The starting design was a 120-residue nanobody (VHH) directed at a NIPSNAP family protein.

Target sequence: MAIFEAESWFPIQGKEAEHDAAMQNFLKWVGAHRHLFKEWKSLRYYVKEIAGPNSGRHFIVWEYEDLASFEAYKKRRRDYPGPYAEYKKNDPYHLGVMDHRNMEVEIWYEIDRPLWLE

Starting nanobody: QVQLVESGGGMVQPGGSLRLSCAASGFSVSSYLMSWVRRAPGKGPEWVSYIFPAYGFTIYADSVKGRFTISRDNAKNTLYLQMNSLKPEDTALYYCARFDFKPGDFSDYWGQGTQVTVSS

This is the structural model for those sequences.
């Protein structure tokens, strides 16, 4: 059963250009090092353009094949060991461009696919 | 302070049943992703089952599907694992775990485990 992790945040006010550059660098870095993120079946990056008080909020949705894949990646990456030390330098979370006070994380699972309109 | 205390392990013959309990304190079991994990001799941890907080949706490892049932009693703040049709390969130290999700990672809390031994 696919598991989705959604993380959302506002950029730090006044650092929007730096934030956007950090996000572009992050996506480029991940693309060049896909073997470190093999459990990431997909990664999609969005901005909530019109969402009431959440307008302008950024978010990423990661897709994992199942909860075991999610846990395997999180545990392997925890504390940024080995090659993940270089990833840490390219992770926008650690670059002072995201407002950590308003960051949120959500875990989603897929409802039965026969309920989907395709 | 988060505490998880497992109990109900023991020795049982193949085909037997056991019910494991996990008494939780410092939080509500209905508010978090809860799990049973086992560690067999000479092996790493293996996820057995999960119960999700919002609707109590459950997932099982293929090796236990149809034999094990995870449940919770919110009034007693207790997580259960009903284990039926036990096999020698189910022999392991069984842990109760709570997961907190955070940006970029998660925190996990584990009890000390309860031993299950399936042998003739």
């Amino acid at each position: 059963m696919a598991i989705f992790e959604a993380e959302s945040w506002f950029p730090i006010q006044g650092k929007e250009a730096e934030h956007d550059a950090a996000m572009q660098n992050f996506l480029k870095w991940v693309g060049a090092h896909r073997h470190l993120f093999k459990e990431w079946k997909s990664l999609r990056y969005y901005v909530k353009e019109i969402a009431g008080p959440n307008s302008g909020r950024h978010f990423i949705v990661w897709e994992y094949e199942d909860l075991a894949s999610f846990e395997a990646y999180k545990k392997r990456r925890r504390d940024y060991p080995g090659p993940y030390a270089e990833y840490k330098k390219n992770d926008p979370y650690h670059l002072g461009v995201m407002d950590h006070r308003n960051m949120e994380v959500e875990i989603w699972y897929e409802i039965d696919r026969p309920l989907w309109l395709e | 302070q988060v505490q998880l205390v497992e109990s109900g392990g023991g020795m049982v013959q193949p085909g037997g049943s056991l019910r494991l309990s996990c008494a939780a304190s410092g939080f509500s079991v209905s508010s978090y992703l809860m799990s049973w994990v086992r560690r067999a001799p000479g092996k790493g941890p293996e996820w057995v089952s999960y119960i999700f907080p919002a609707y109590g949706f459950t997932i099982y490892a293929d090796s236990v599907k149809g034999r094990f049932t995870i449940s919770r009693d919110n009034a007693k703040n207790t997580l259960y694992l009903q284990m039926n049709s036990l096999k020698p390969e189910d022999t392991a130290l069984y842990y109760c775990a709570r997961f907190d999700f955070k940006p970029g990672d998660f925190s996990d809390y584990w009890g000390q485990g309860t031993q299950v031994t399936v042998s003739s």

Residues are numbered sequentially along each chain, not by an antibody scheme. Every structure and binding effect was predicted in silico rather than measured.

The nanobody's L33, W47 and Y50 sat against a target helix at L67 and E71, while F52, F57 and I59 of CDR2 covered a patch formed by target M1, I3 and Y109. In CDR3, F101, P103 and F106 supplied packing, and the acidic D105 and D108 faced the target's basic K75, R77 and R78. This design was the first baseline.

## Round 1: P103->L

With P103->L in CDR3, predicted affinity fell. Proline had rested against target M103, and the leucine variant could not be placed reliably. Proline restricts the backbone, so it may have helped hold the loop in shape.

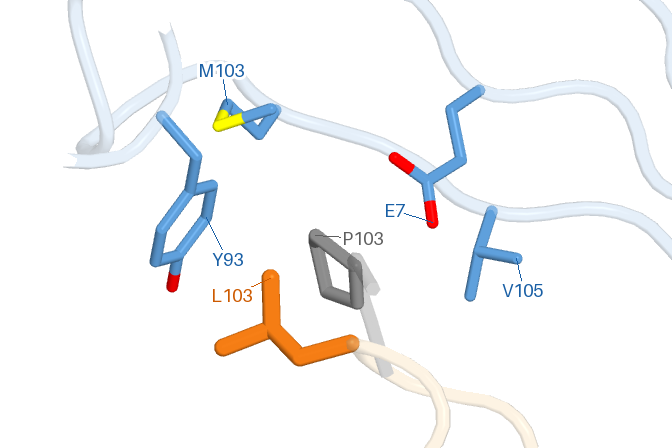
P103->L is overlaid on the baseline pose, with the old side chain gray, the new one orange, and target E7, Y93, M103 and V105 blue. Throughout, dashed lines are the polar contacts of just the one model drawn; the text goes by what most predictions agree on, which may be fewer bonds.

## Round 2: Y50->L and D105->E

Combining Y50->L in CDR2 with D105->E in CDR3 lowered predicted affinity. Y50 had packed against target L67 and E71 and hydrogen-bonded to the latter, while D105 had formed salt bridges with target R77 and R78. Leucine lacks the hydroxyl and glutamate holds its charge farther out, but no dependable pose emerged, and neither mutation could be blamed alone.

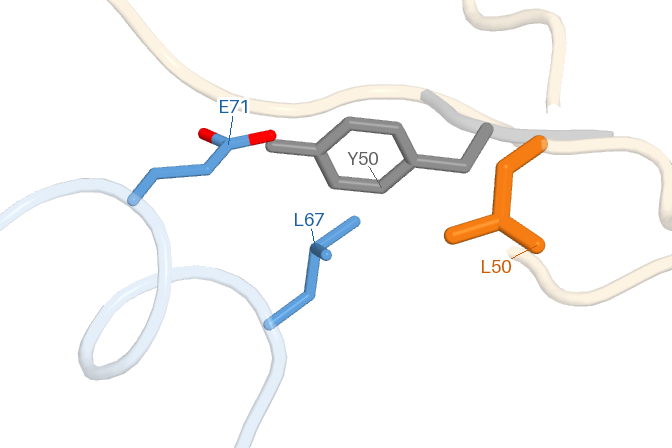
Y50->L is shown beside target L67 and E71.

## Round 3: K102->R

The CDR3 mutation K102->R underperformed in silico. Lysine had only grazed target E7 and V105, and arginine kept its charge, yet the binding mode became uncertain. The contacts did not explain this.

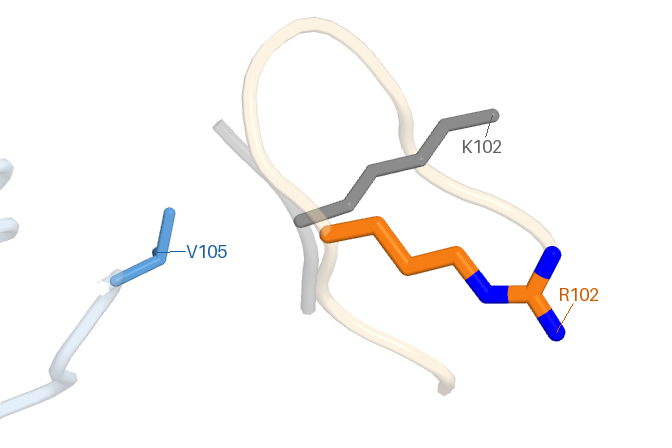
K102->R is shown near target V105.

## Round 4: Y55->G

Y55->G in CDR2 brought a fall in predicted affinity. Tyrosine had merely brushed target Y109, and the variant had no reliable placement. With so little contact to lose, added loop flexibility was a possible cause.

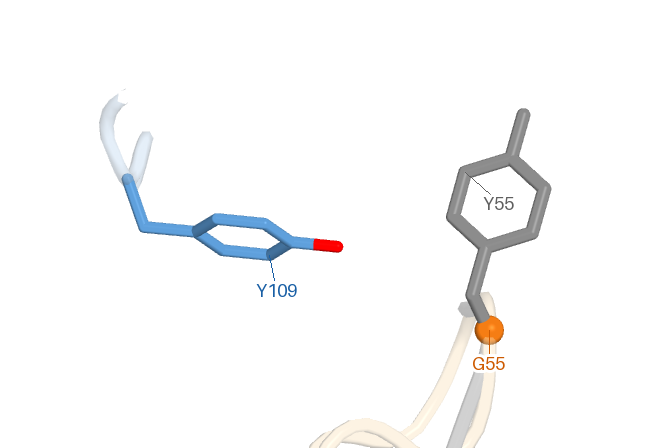
Y55->G is overlaid on the baseline pose near target Y109.

## Round 5: Y55->W and P103->L

Together, Y55->W and P103->L underperformed the baseline in silico. Tryptophan kept an aromatic ring at position 55, but the proline that had met target M103 was gone and the pose was unresolved. P103->L had already been unfavorable alone, so the effect of tryptophan remained unknown.

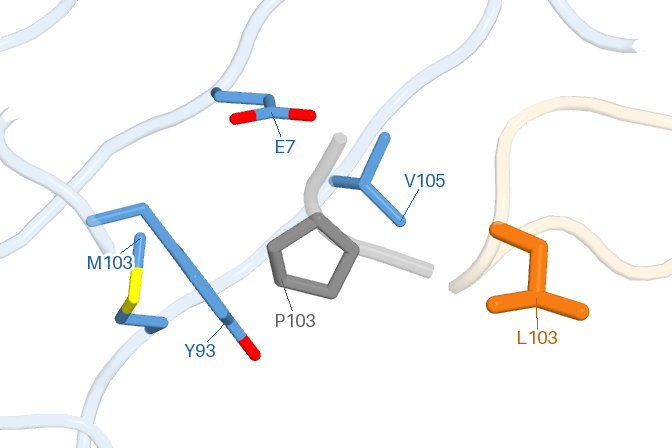
P103->L is overlaid on the baseline pose among target E7, Y93, M103 and V105.

## Round 6: P103->T

After P103->T, predicted affinity fell. No trustworthy model showed whether threonine kept the contact with target M103. A small polar residue had now fared like the hydrophobic leucine, suggesting that the proline ring itself mattered.

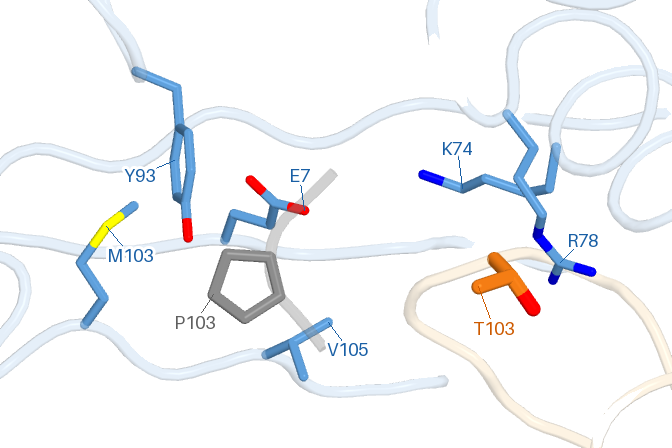
P103->T is overlaid on the baseline pose near target Y93, M103 and V105.

## Round 7: Y50->K

The Y50->K variant underperformed in silico. Lysine might in principle pair with target E71, but no convincing complex resulted. Like leucine, it probably could not replace a residue that offered both a ring for target L67 and a hydroxyl for E71.

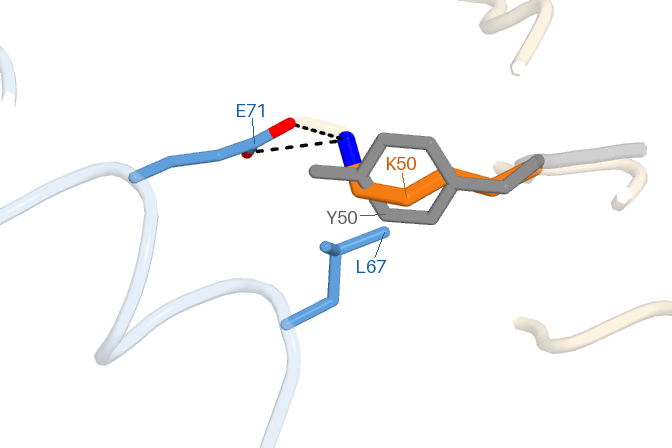
Y50->K is shown with target L67 and E71.

## Round 8: D105->Q

D105->Q made predicted affinity fall. Neutral glutamine cannot reproduce aspartate's salt bridges to target R77 and R78. That was a plausible cost, although the variant's pose was too uncertain to inspect.

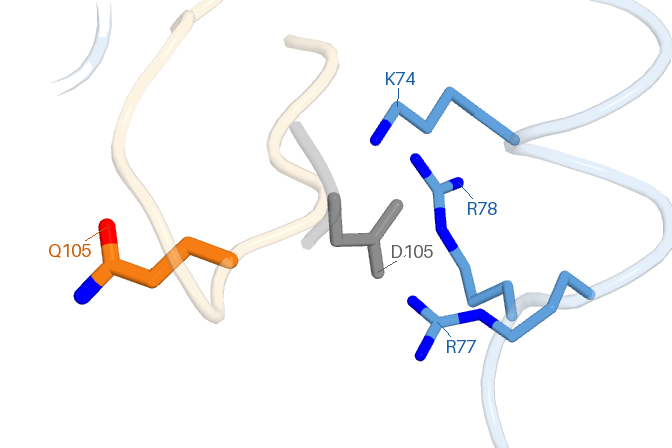
D105->Q is overlaid on the baseline pose beside target K74, R77 and R78.

## Round 9: F52->I and G104->Q

The pair F52->I and G104->Q underperformed in silico. F52 had lain against target M1, I3 and Y109, and the G104 backbone in CDR3 had hydrogen-bonded to target E7 and R77. The variant lacked a clear pose, and losing the ring could not be separated from adding the glutamine.

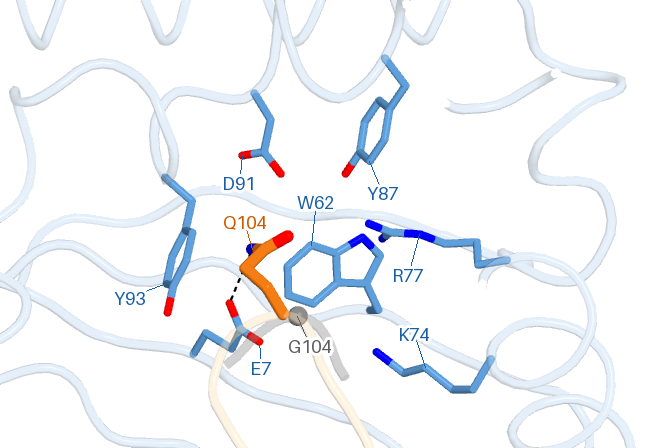
G104->Q is shown among target E7, R77, D91 and Y93.

## Round 10: G104->Y

G104->Y left predicted affinity about the same. In place of glycine's backbone bonds to target E7 and R77, tyrosine hydrogen-bonded to target Y80 and H94 and packed against both and Y93.

Elsewhere, Y50 lost its bond to target E71, F57 left target M1, F101 left target V105, and D108 came near the like-charged target E71. Gains and losses apparently cancelled, and the starting design remained the baseline.

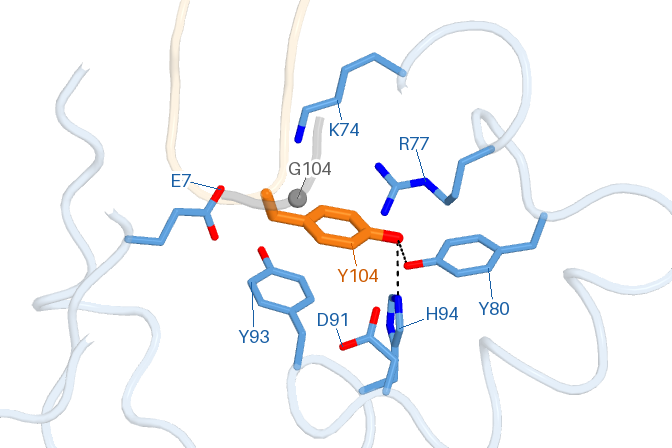
G104->Y is shown among target E7, R77, Y80, Y93 and H94.

## Round 11: F101->V and D108->R

When F101->V and D108->R were combined in CDR3, predicted affinity fell. F101 had contacted target F70, V105 and I107, and D108 had paired with target K75 and R78. No reliable pose was found, and valine's shorter reach, the reversed charge or both could have been responsible.

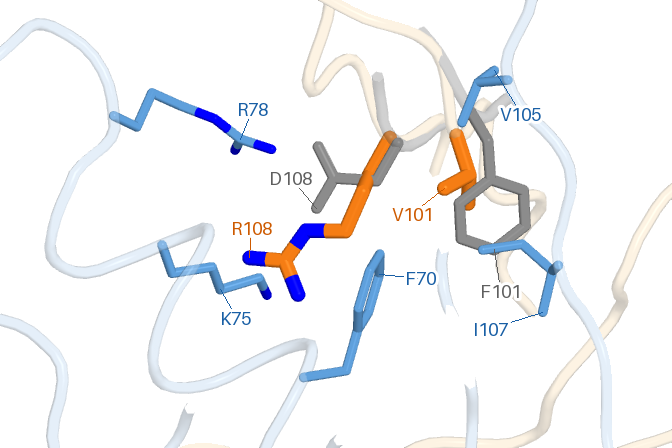
F101->V and D108->R are overlaid on the baseline pose with target F70, K75, R78, V105 and I107.

## Round 12: D105->W

D105->W underperformed in silico. A bulky neutral ring replaced the acid facing target R77 and R78, and the complex became ill-defined. As with glutamine, the result suggested that this basic patch favored aspartate.

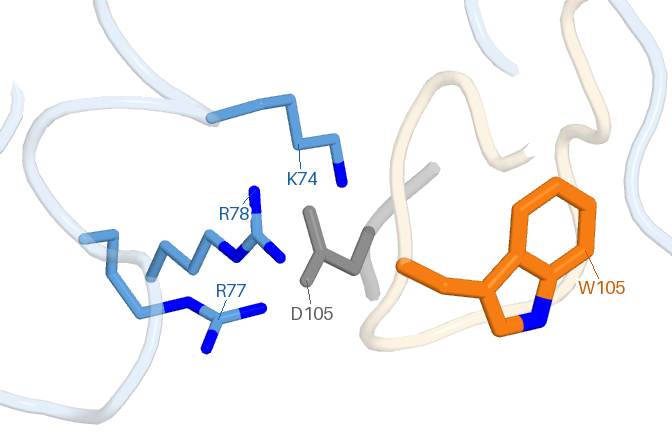
D105->W is shown beside target K74, R77 and R78.

## Round 13: F57->K

With F57->K in CDR2, predicted affinity rose, and the variant became the baseline. Lysine lay against target M1 and Y109 just as phenylalanine had. Its methylene chain can pack while its charged tip stays in water, but the unchanged partners did not explain the gain.

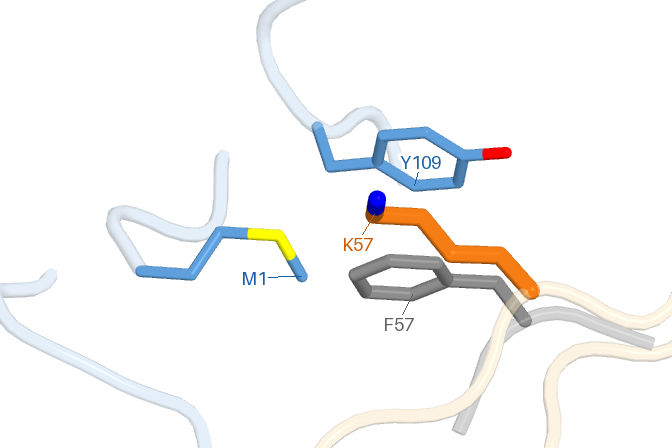
F57->K is shown with target M1 and Y109.

## Round 14: F101->L

F101->L outperformed the K57 baseline in silico and was carried forward. In that baseline, phenylalanine had touched target F70 and I107, whereas leucine also reached V105 and E106 along the target strand. Its branched shape may have fitted this largely hydrophobic surface better.

Nearby, P103 traded a backbone bond to target Y93 for packing and lost contact with target E104. D105 gained a salt bridge to target R78, and F106 met target K75 as D108 lost its bridge to that lysine.

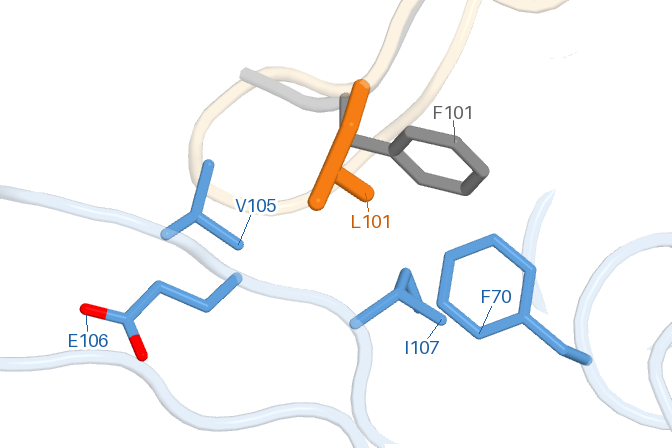
F101->L is shown against target F70, V105, E106 and I107.

## Round 15: G104->A

On introducing G104->A, predicted affinity fell sharply. Alanine touched target Y93, and the backbone bond switched from target R77 to E7. Both D105's salt bridge and F106's backbone bond to target R78 disappeared, as did F106's packing against target E71. The added methyl seemed to shift the loop while offering little in return.

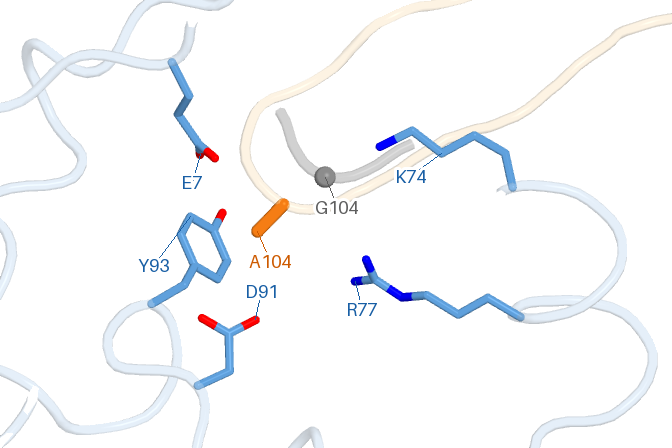
G104->A is shown among target E7, R77, D91 and Y93.

## Round 16: I59->L and F99->P

I59->L in CDR2 with F99->P in CDR3 underperformed by a wide margin in silico. I59 had contacted target M1, and F99 had covered target L67, F70 and E71. The variant could not be positioned with confidence. Proline may have distorted the base of CDR3, but neither mutation was tested alone.

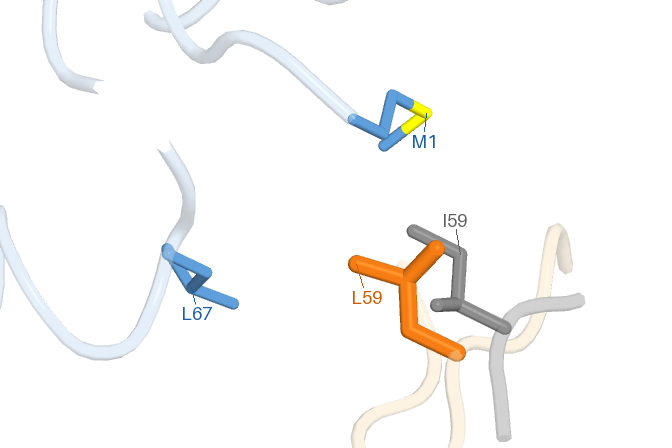
I59->L is shown near target M1 and L67.

## Round 17: L101->W

L101->W caused a steep fall in predicted affinity. Tryptophan kept target F70 and I107 but exchanged V105 and E106 for K74. G104 lost its bond to target R77, D105 its bridge to target R78, and F106 its contact with target F70. Although F106 and D108 made new contacts with target R78, the large ring probably displaced the loop.

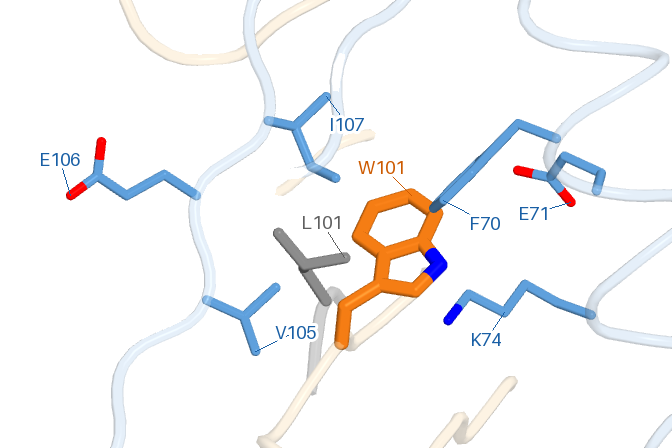
L101->W is shown with target F70, K74, V105, E106 and I107.

## Round 18: F99->L and G104->R

The combination of F99->L and G104->R outperformed in silico, and both entered the baseline. Leucine kept target E71 but gave up L67 and F70. Arginine retained the backbone bond to target R77 and added one to E7, formed salt bridges with target E7 and D91, and packed against D91 and Y93. Charge pairing was a plausible source of the gain, though neither mutation was isolated.

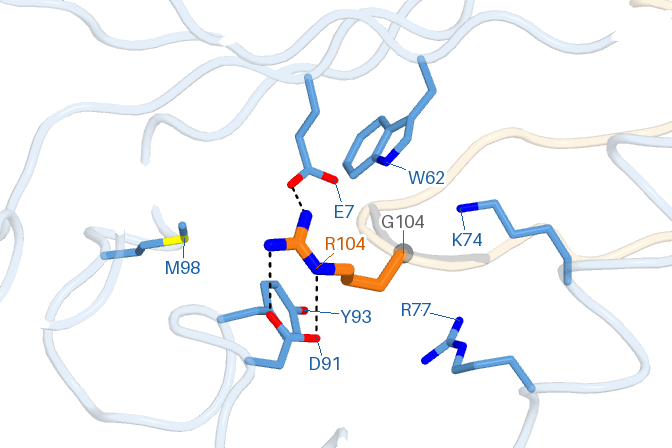
G104->R is shown among target E7, R77, D91 and Y93.

## Round 19: L99->N

With L99->N, predicted affinity fell far below the baseline, so leucine stayed. Leucine had leaned on target E71, but asparagine found no lasting partner. L101 also lost target F70, D105 its bridge to target R78, and F106 its contact with target K75. A nonpolar side chain here may have supported the rest of CDR3.

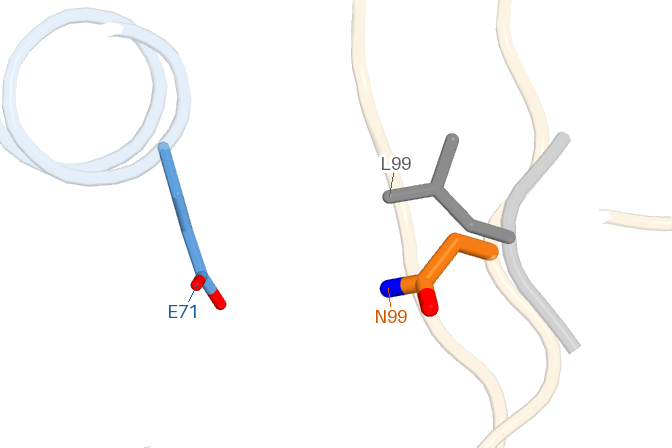
L99->N is shown near target E71.

## The final design and what the target favored

The best design carried F57->K, F99->L, F101->L and G104->R. It far outperformed the start in silico, and its interface was predicted with confidence.

Final nanobody: QVQLVESGGGMVQPGGSLRLSCAASGFSVSSYLMSWVRRAPGKGPEWVSYIFPAYGKTIYADSVKGRFTISRDNAKNTLYLQMNSLKPEDTALYYCARLDLKPRDFSDYWGQGTQVTVSS

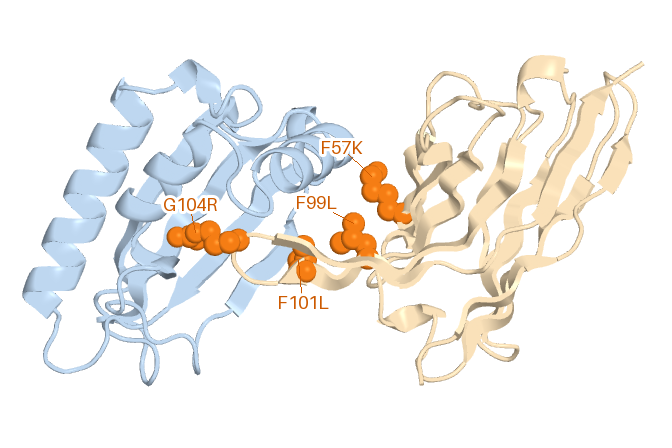
The final complex is shown with the target pale blue, the nanobody pale orange, and side chains that differ from the start as orange spheres.

The predictions favored an interface carried largely by CDR3. They preferred a medium-sized leucine at 101 against target F70, V105 and I107, proline at 103 against target Y93 and M103, and aspartate at 105 facing target R78. Arginine at 104, reaching the target's acidic E7 and D91, was favored together with a nonpolar leucine at 99. F106, never varied, lay along the target helix. In CDR2, the models favored tyrosine at 50 for target L67 and E71 and lysine at 57, while F52 covered target M1, I3 and Y109.

The predictions argued against replacing the nanobody's Y50 or P103, neutralizing D105, or placing tryptophan at 101, asparagine at 99 or alanine at 104. Even lightly engaged positions were sensitive, since Y55->G and K102->R each lowered predicted affinity.